The surface this binder covers is one exposed strand of the target and the loop that leads into it. The strand offers open backbone and alternating side chains, several of them acidic, while the loop presents a greasy patch built around a phenylalanine and a proline. The target is a DUF2283 domain-containing protein from Bacillales, and the binder is a minibinder of 85 residues. Every structure and every verdict on binding here is a prediction, computed from a modelled interface and not measured at the bench.

Target sequence: MRRKFSPVRSDNKIEYEFSGELVKVTYTALTIEENKGFPVTIIETETTDIFDFSKFPNGEAVVSEIETTLSINPFISIKRINDVLELEVINYIEANATEEEKYPKWEEI

Starting binder sequence: GYYGGYPVSVELFVPQGEDPRRFLVRIDVEMKRGNKVIRYRFLFPVDLSNLEERPPPENADIALRIAWRIYEEVKEELLREYRAQ

Co-folded model of the target and the binder:
Amino acid sequence: MRRKFSPVRSDNKIEYEFSGELVKVTYTALTIEENKGFPVTIIETETTDIFDFSKFPNGEAVVSEIETTLSINPFISIKRINDVLELEVINYIEANATEEEKYPKWEEI
Amino acid sequence: GYYGGYPVSVELFVPQGEDPRRFLVRIDVEMKRGNKVIRYRFLFPVDLSNLEERPPPENADIALRIAWRIYEEVKEELLREYRAQ
């Protein structure tokens, strides 16, 4: 299958684990709560979902219709062309991101 | 470590400056709530020369109540060391 990252600047985190046409996504949201400075509370809320594309036919999905337990939709596009799955997914990057992170390519995985 | 079955950790930071009586106590508490893993990081500023603090209310979230009990134990140990000098 082929994958491309779509870079977005964020302090949140997203991680992908690809195993065949199975995709595990871990999303971490960061929040900060001020309690008059005592204590200052930083909260990381992590959610995980697993997407199985093995039965996805040739064509393109309507990504806005994907149901997920994540608080975000990580998919930019989902296509199968000539039996080859192609996924474009969000990648959160920092201000000091490398050129490879800023300008990703389609990759065979 | 663990406290009441929850993963916890404790770390001490001394801010820039030369006052060893002022520091931060960081206490991390991890909890599973439904399909979420929530990691709380509590930062308690401490001044050993001016300890005017109040405990959280009894209805505070359990993560804060755990962190407070750990914080009190750390604070008592640090006070004992400070006063022994």

In the starting model, binder residues 36 to 45 formed a strand that paired with target residues 40 to 47. Binder Val37, Arg39, Arg41 and Leu43 made backbone hydrogen bonds to it. Binder Phe42, Phe44 and Pro45, with Leu64, Trp68 and Tyr71 from a helix, covered target Phe38 and Pro39. The starting design was the first template. Each variant was compared with the current template and replaced it only if predicted to bind better.

**Variant 1: Arg39 to Asn**

Adding Arg39 to Asn to the binder was predicted to make binding weaker, so the template stayed. Arg39 sat mid-strand, its backbone hydrogen bonded to target Glu44 and its side chain in a salt bridge with target Glu46. Asn39 kept the backbone bond but lost the salt bridge. The likely reason is charge: asparagine is neutral and cannot pair ionically with a glutamate.

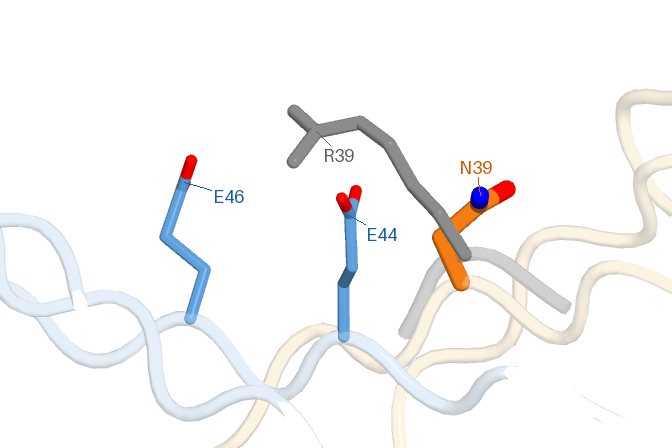
In this close-up of Arg39 to Asn, the old side chain is gray, the new one orange, and target Glu44 and Glu46 are blue. In every panel, a dashed line is a polar contact in that particular model; the description keeps to bonds found in a majority of the models.

**Variant 2: Phe44 to Val**

Engagement of the target by the Phe44 to Val variant was predicted to wane sharply, and the template was kept. Near the strand's end, Phe44 had rested against target Phe38 and Pro39; Val44 reached only Pro39. The pose also shifted, costing Phe42 its contact with Pro39 and Pro45 its contact with Phe38. Valine is smaller and not aromatic, which probably left the greasy patch poorly filled.

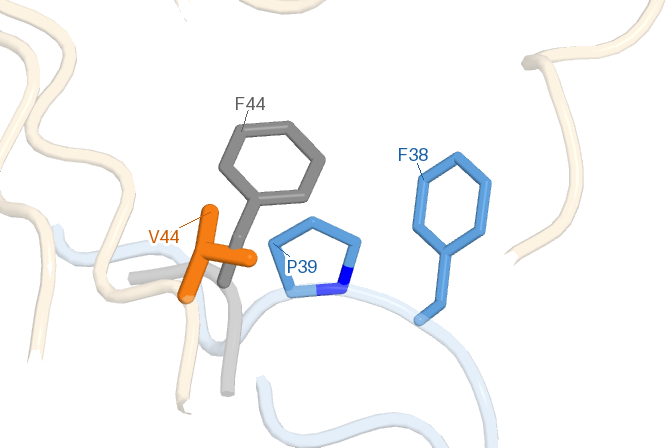
Close-up of Phe44 to Val, with target Phe38 and Pro39.

**Variant 3: Phe42 to Arg**

With Phe42 to Arg engineered into the binder, the target was predicted to find it a far looser partner. The template was unchanged. Phe42 had lain over target Pro39 and Thr41. The variant could not be placed reliably, so no contacts can be read for Arg42. A plausible reason is that a charged side chain is costly to bury where a nonpolar ring had been.

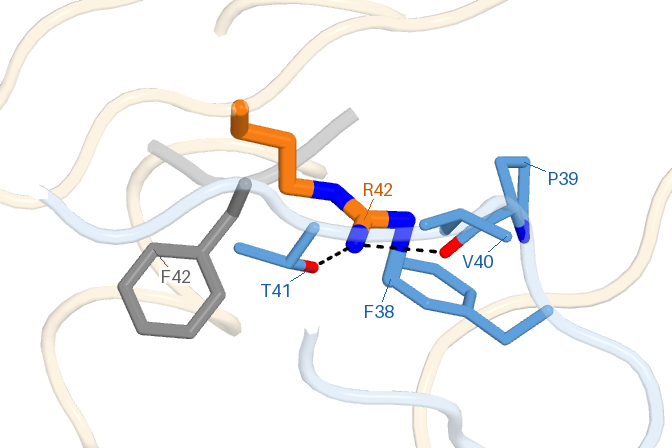
Close-up of Phe42 to Arg, with target Phe38, Pro39, Val40 and Thr41.

**Variant 4: Arg39 to Leu and Pro45 to Asp**

After Arg39 to Leu and Pro45 to Asp, the predicted affinity for the target was much lower, and the template stood. Leu39 had no salt bridge, and its backbone now bonded to target Glu46 in place of Glu44. Pro45 had covered target Phe38; Asp45 instead made a backbone hydrogen bond to Pro39. One edit removed a charge and the other put one beside a greasy patch, both probably unfavorable, but their shares cannot be separated.

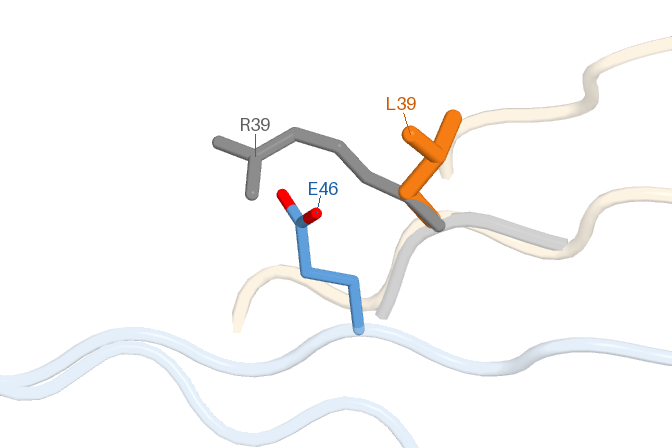
Close-up of Arg39 to Leu, the old binder laid onto the new pose, with target Glu46.

**Variant 5: Arg39 to Lys and Pro45 to Leu**

According to the prediction, Arg39 to Lys and Pro45 to Leu together made the binder much worse at holding the target. The template did not change. Lys39 kept the positive charge, yet the model showed no salt bridge, only a backbone bond to target Glu46. Leu45 grazed target Pro39 and Val40 and no longer covered Phe38. It seems that neither a positive charge at 39 nor a greasy side chain at 45 was enough by itself, though the pair leaves each edit's part open.

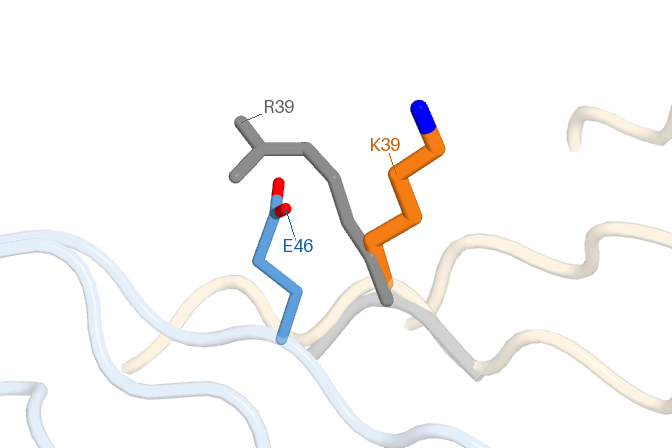
Close-up of Arg39 to Lys, the old binder laid onto the new pose, with target Glu46.

**Variant 6: Arg39 to Val and Tyr71 to Lys**

With Arg39 to Val and Tyr71 to Lys installed, the binder was predicted to prove far inferior, and the template was retained. The first edit replaced the partner of target Glu46; the second replaced a helix tyrosine that had lain against target Phe38. The model settled on no dependable pose, so the new contacts are unknown. Valine's lack of charge and lysine's lack of an aromatic ring may both have hurt.

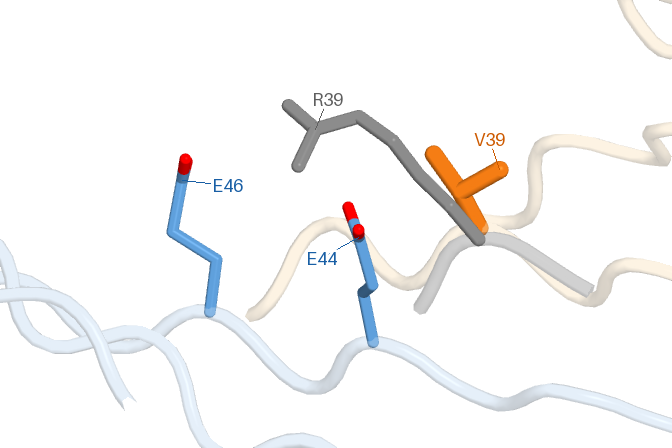
Close-up of Arg39 to Val, the variant laid onto the earlier design's pose, with target Glu44 and Glu46.

**Variant 7: Ile38 to Phe and Pro45 to Asn**

Adding Ile38 to Phe and Pro45 to Asn to the binder was predicted to make binding much weaker. The template carried on as before. Ile38, on the strand, had only brushed target Ile43, Glu44 and Thr45, whereas Pro45 had covered target Phe38. Neither new residue could be located with confidence. Asparagine's polarity suits a greasy patch poorly, which may explain part of the loss; the effect of Phe38 is unresolved.

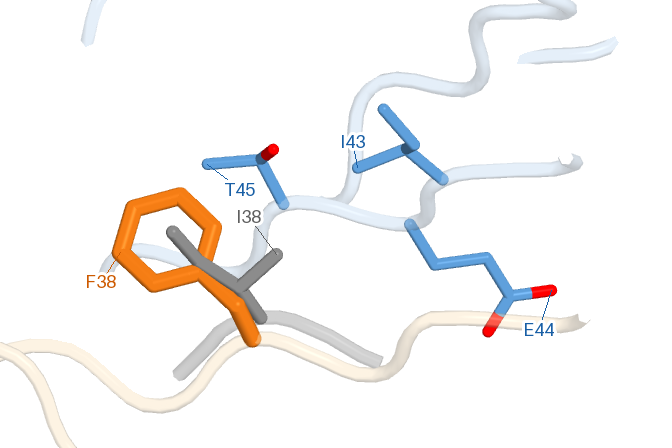
Close-up of Ile38 to Phe, the variant laid onto the earlier design's pose, with target Ile43, Glu44 and Thr45.

**Variant 8: Phe44 to Leu**

Engagement of the target by the Phe44 to Leu variant was predicted to wane by a large margin, leaving the template in place. Phe44 had covered target Phe38 and Pro39, and the model gave no trustworthy placement for Leu44. Leucine is greasy and fairly large but has no ring, so the aromatic character of phenylalanine probably mattered here.

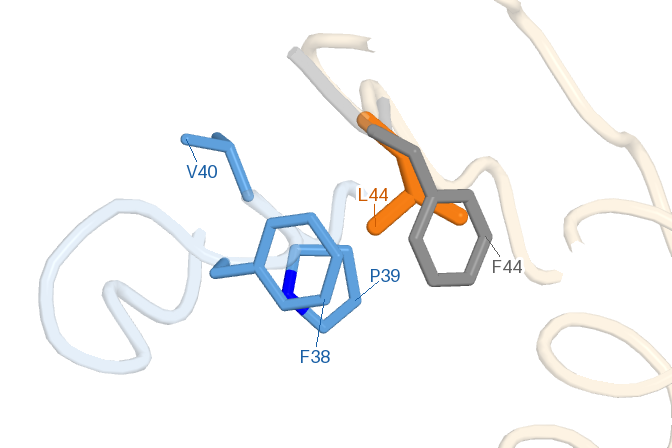
Close-up of Phe44 to Leu, the variant laid onto the earlier design's pose, with target Phe38, Pro39 and Val40.

**Variant 9: Pro45 to Gln and Glu53 to Ser**

With Pro45 to Gln and Glu53 to Ser engineered into the binder, the target was predicted to find it a looser partner. The template remained. Pro45 had covered target Phe38, while Gln45 held no lasting contact. Residue 53, in a loop, touched the target neither before nor after. The lost contact at 45 is the likelier cause, since glutamine is polar, but the edits were not tested apart.

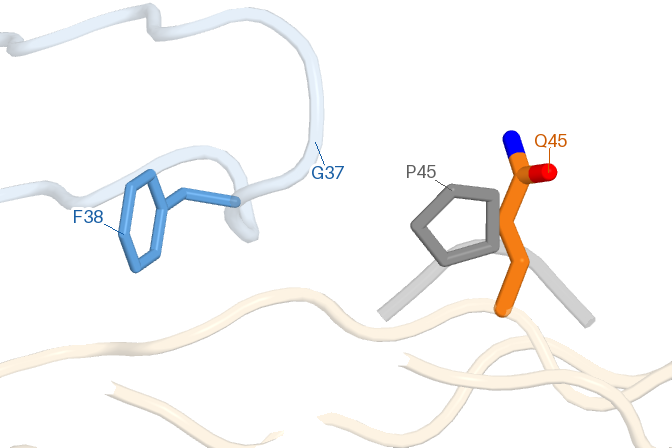
Close-up of Pro45 to Gln, with target Gly37 and Phe38.

**Variant 10: Phe44 to His and Pro45 to Ala**

After Phe44 to His and Pro45 to Ala, the predicted affinity for the target was much lower, and the template held. Both original residues had covered target Phe38, and Phe44 also met Pro39. The variant's pose was too uncertain to show what replaced them. Histidine is aromatic but more polar than phenylalanine, and alanine is small, so the patch was probably covered less well.

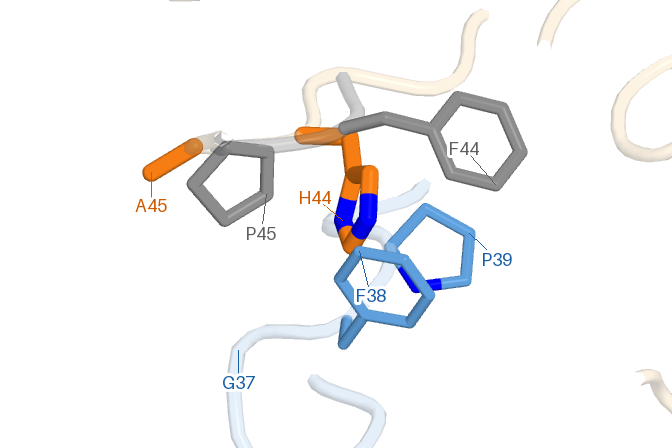
Close-up of Phe44 to His and Pro45 to Ala, the variant laid onto the earlier design's pose, with target Gly37, Phe38 and Pro39.

**Variant 11: Arg41 to Leu and Trp68 to Val**

According to the prediction, Arg41 to Leu and Trp68 to Val made the binder much worse at holding the target. The template was kept. Arg41 had bonded through its backbone to target Ile42 and laid its side chain over the same residue; Trp68, on the helix, had covered target Phe38. No firm pose emerged. Exchanging a large aromatic for small valine probably cost contact, but the share due to Leu41 is unknown.

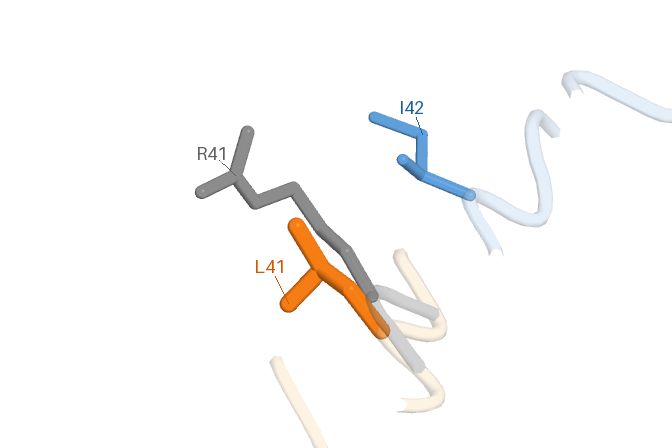
Close-up of Arg41 to Leu, with target Ile42.

**Variant 12: Phe44 to Glu**

With Phe44 to Glu installed, the binder was predicted to prove far inferior, so the template was not replaced. Phe44 had covered target Phe38 and Pro39, and Glu44 could not be positioned convincingly. Glutamate is charged and not aromatic, a probable mismatch for a nonpolar patch.

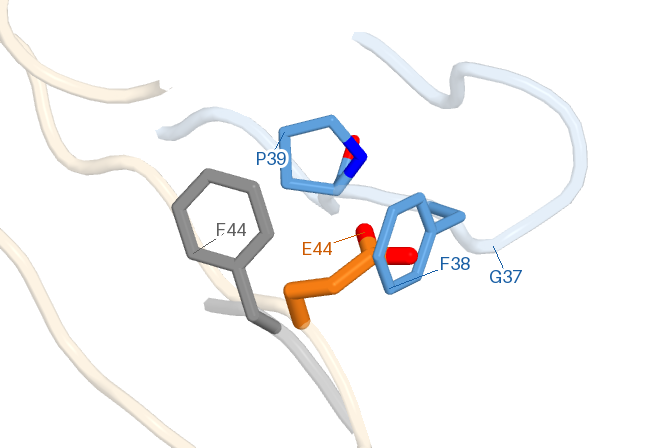
Close-up of Phe44 to Glu, the variant laid onto the earlier design's pose, with target Gly37, Phe38 and Pro39.

**Variant 13: Asn35 to Asp and Phe42 to Ile**

Adding Asn35 to Asp and Phe42 to Ile to the binder was predicted to make binding much weaker, and the template persisted. Asn35, in the loop before the strand, had lightly touched target Glu46, Thr47 and Thr69; Phe42 had covered target Pro39 and Thr41. The new contacts could not be resolved. Aspartate brought a negative charge near Glu46, and isoleucine lacks a ring; either may have contributed.

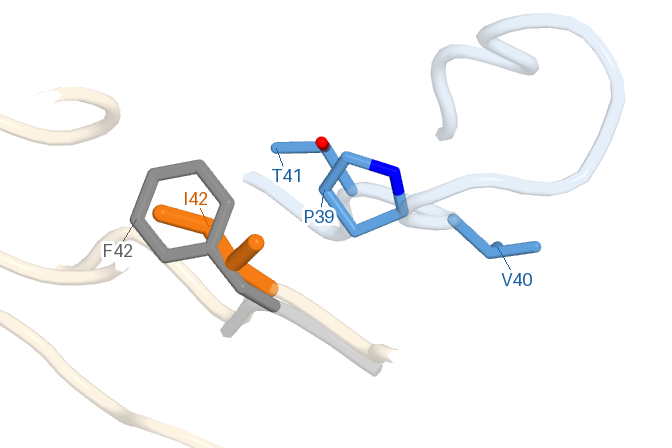
Close-up of Phe42 to Ile, the variant laid onto the earlier design's pose, with target Pro39, Val40 and Thr41.

**Variant 14: Asn59 to Asp and Ile62 to Glu**

Engagement of the target by the Asn59 to Asp and Ile62 to Glu variant was predicted to intensify, and this variant became the new template. Residue 59 lay in a loop and residue 62 on the helix, and neither held a steady contact with the target before or after. The contacts therefore do not explain the gain, nor can it be assigned to one edit.

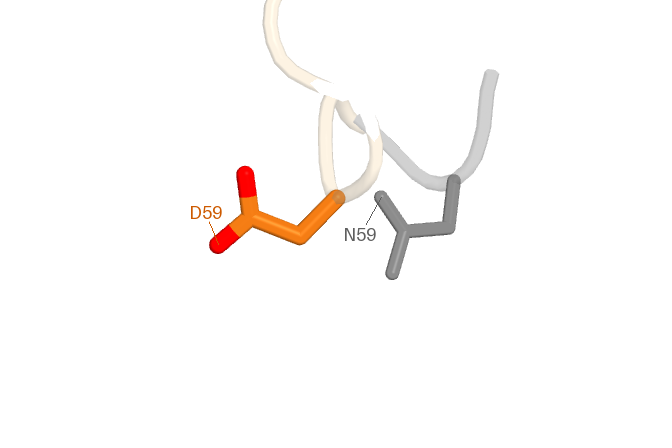
Close-up of Asn59 to Asp, the old binder laid onto the new pose, with no target residue near enough to be drawn.

**Variant 15: Arg39 to Tyr and Phe42 to Tyr**

With Arg39 to Tyr and Phe42 to Tyr engineered into the new template, the target was predicted to find it a looser partner. The template, with Asp59 and Glu62, stayed. Tyr39 kept the backbone bond to target Glu44 and lay against Glu44 and Glu46, but formed no salt bridge. Tyr42 still covered target Pro39 and Thr41. The lost charge pairing is the clearest candidate, though Tyr42 was not tested alone.

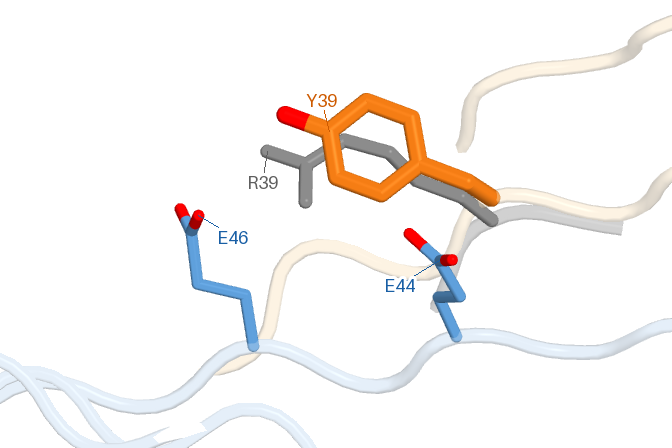
Close-up of Arg39 to Tyr, with target Glu44 and Glu46.

**Variant 16: Ile38 to Glu**

After Ile38 to Glu, the predicted affinity for the target was lower, and the template was unchanged. Ile38 had grazed target Ile43, Glu44 and Thr45; Glu38 grazed only Glu44 and Thr45. Like charges repel, so a glutamate beside target Glu44 was probably unfavorable.

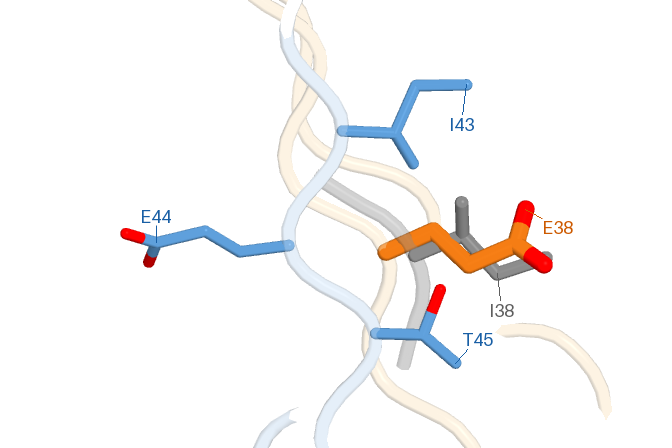
Close-up of Ile38 to Glu, with target Ile43, Glu44 and Thr45.

**Variant 17: Val37 to Ala**

According to the prediction, Val37 to Ala made the binder much worse at holding the target, and the template was kept. Val37 had shared a backbone hydrogen bond with target Glu46, which Ala37 merely skimmed. Arg39 also lost its salt bridge with Glu46, and Leu64 its contact with target Pro39. Alanine's smaller side chain may have supported the strand less well.

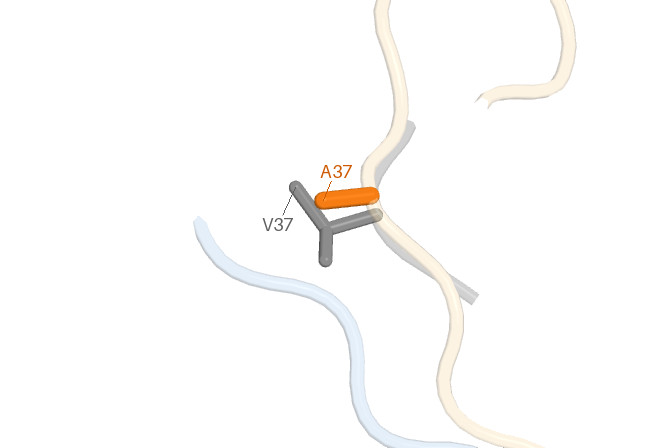
Close-up of Val37 to Ala, the old binder laid onto the new pose, with no target residue near enough to be drawn.

**Variant 18: Leu64 to Trp**

With Leu64 to Trp installed, the binder was predicted to prove superior, and it became the template. Leu64, on the helix, had covered target Pro39; Trp64 covered both Pro39 and target Asn35. Tryptophan's larger aromatic surface probably accounts for the wider contact.

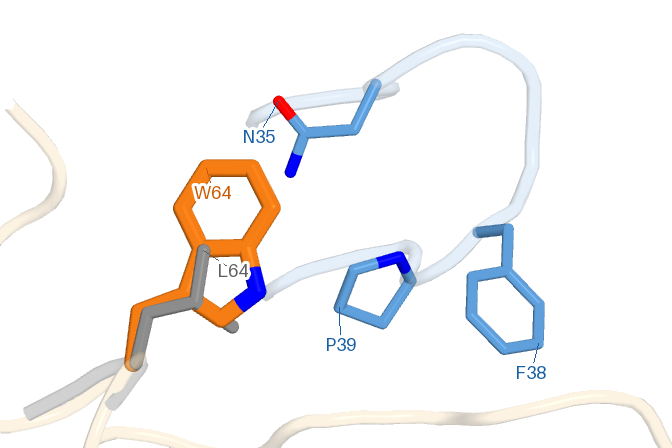
Close-up of Leu64 to Trp, with target Asn35, Phe38 and Pro39.

**Variant 19: Tyr71 to Val**

Adding Tyr71 to Val to the binder was predicted to make binding weaker, so the template with Trp64 stayed. Tyr71 had covered target Phe38, while Val71 made no steady contact. Trp68 also lost Phe38, and Pro45 lost target Gly37. Valine is smaller and has no ring, which probably explains the thinner cover.

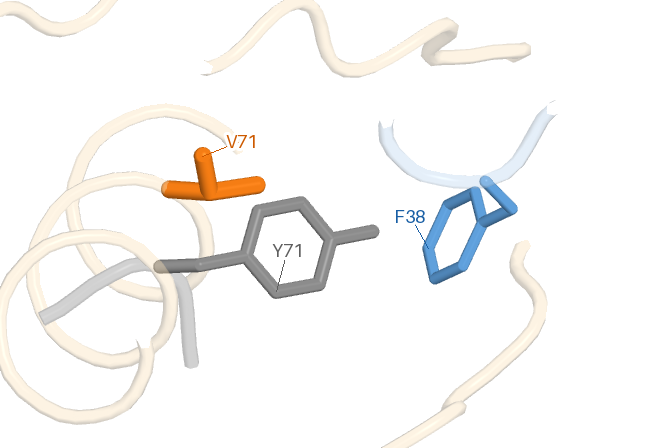
Close-up of Tyr71 to Val, with target Phe38.

**The final design and its lessons**

The overall best was the template carrying Asn59 to Asp, Ile62 to Glu and Leu64 to Trp, predicted to bind far better than the starting design.

Final binder sequence: GYYGGYPVSVELFVPQGEDPRRFLVRIDVEMKRGNKVIRYRFLFPVDLSNLEERPPPEDADEAWRIAWRIYEEVKEELLREYRAQ

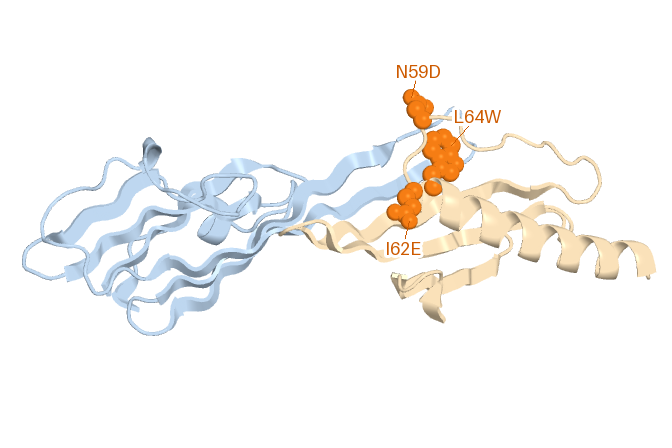
The whole final complex, target pale blue and binder pale orange, with the side chains that differ from the start as orange spheres.

The predictions favor a binder that pairs a strand with target residues 40 to 47 and caps target Phe38 and Pro39 with broad, nonpolar side chains. Position 44 gave the clearest lesson: phenylalanine was preferred to valine, leucine and glutamate, each tested alone. Position 42 also favored phenylalanine over arginine, while the isoleucine and tyrosine results came with other edits. On the helix, tryptophan at 64 and tyrosine at 71 were favored; keeping Trp68 looks prudent, though its only replacement was paired.

Along the strand, position 39 wants arginine, which can pair with target Glu46. Losing that salt bridge accompanied every poorer variant there, but only asparagine was tested alone. Valine was favored over alanine at 37, and isoleucine over glutamate at 38. Proline at 45 was never bettered, yet every replacement came with a second edit, so that advice is tentative.

What to avoid is a charge set against the Phe38 and Pro39 patch, a small side chain where an aromatic one covers it, and a negative charge beside the target's glutamates. The gain from Asp59 and Glu62 is a reminder that residues away from the interface can also matter to a prediction, for reasons the contacts do not reveal.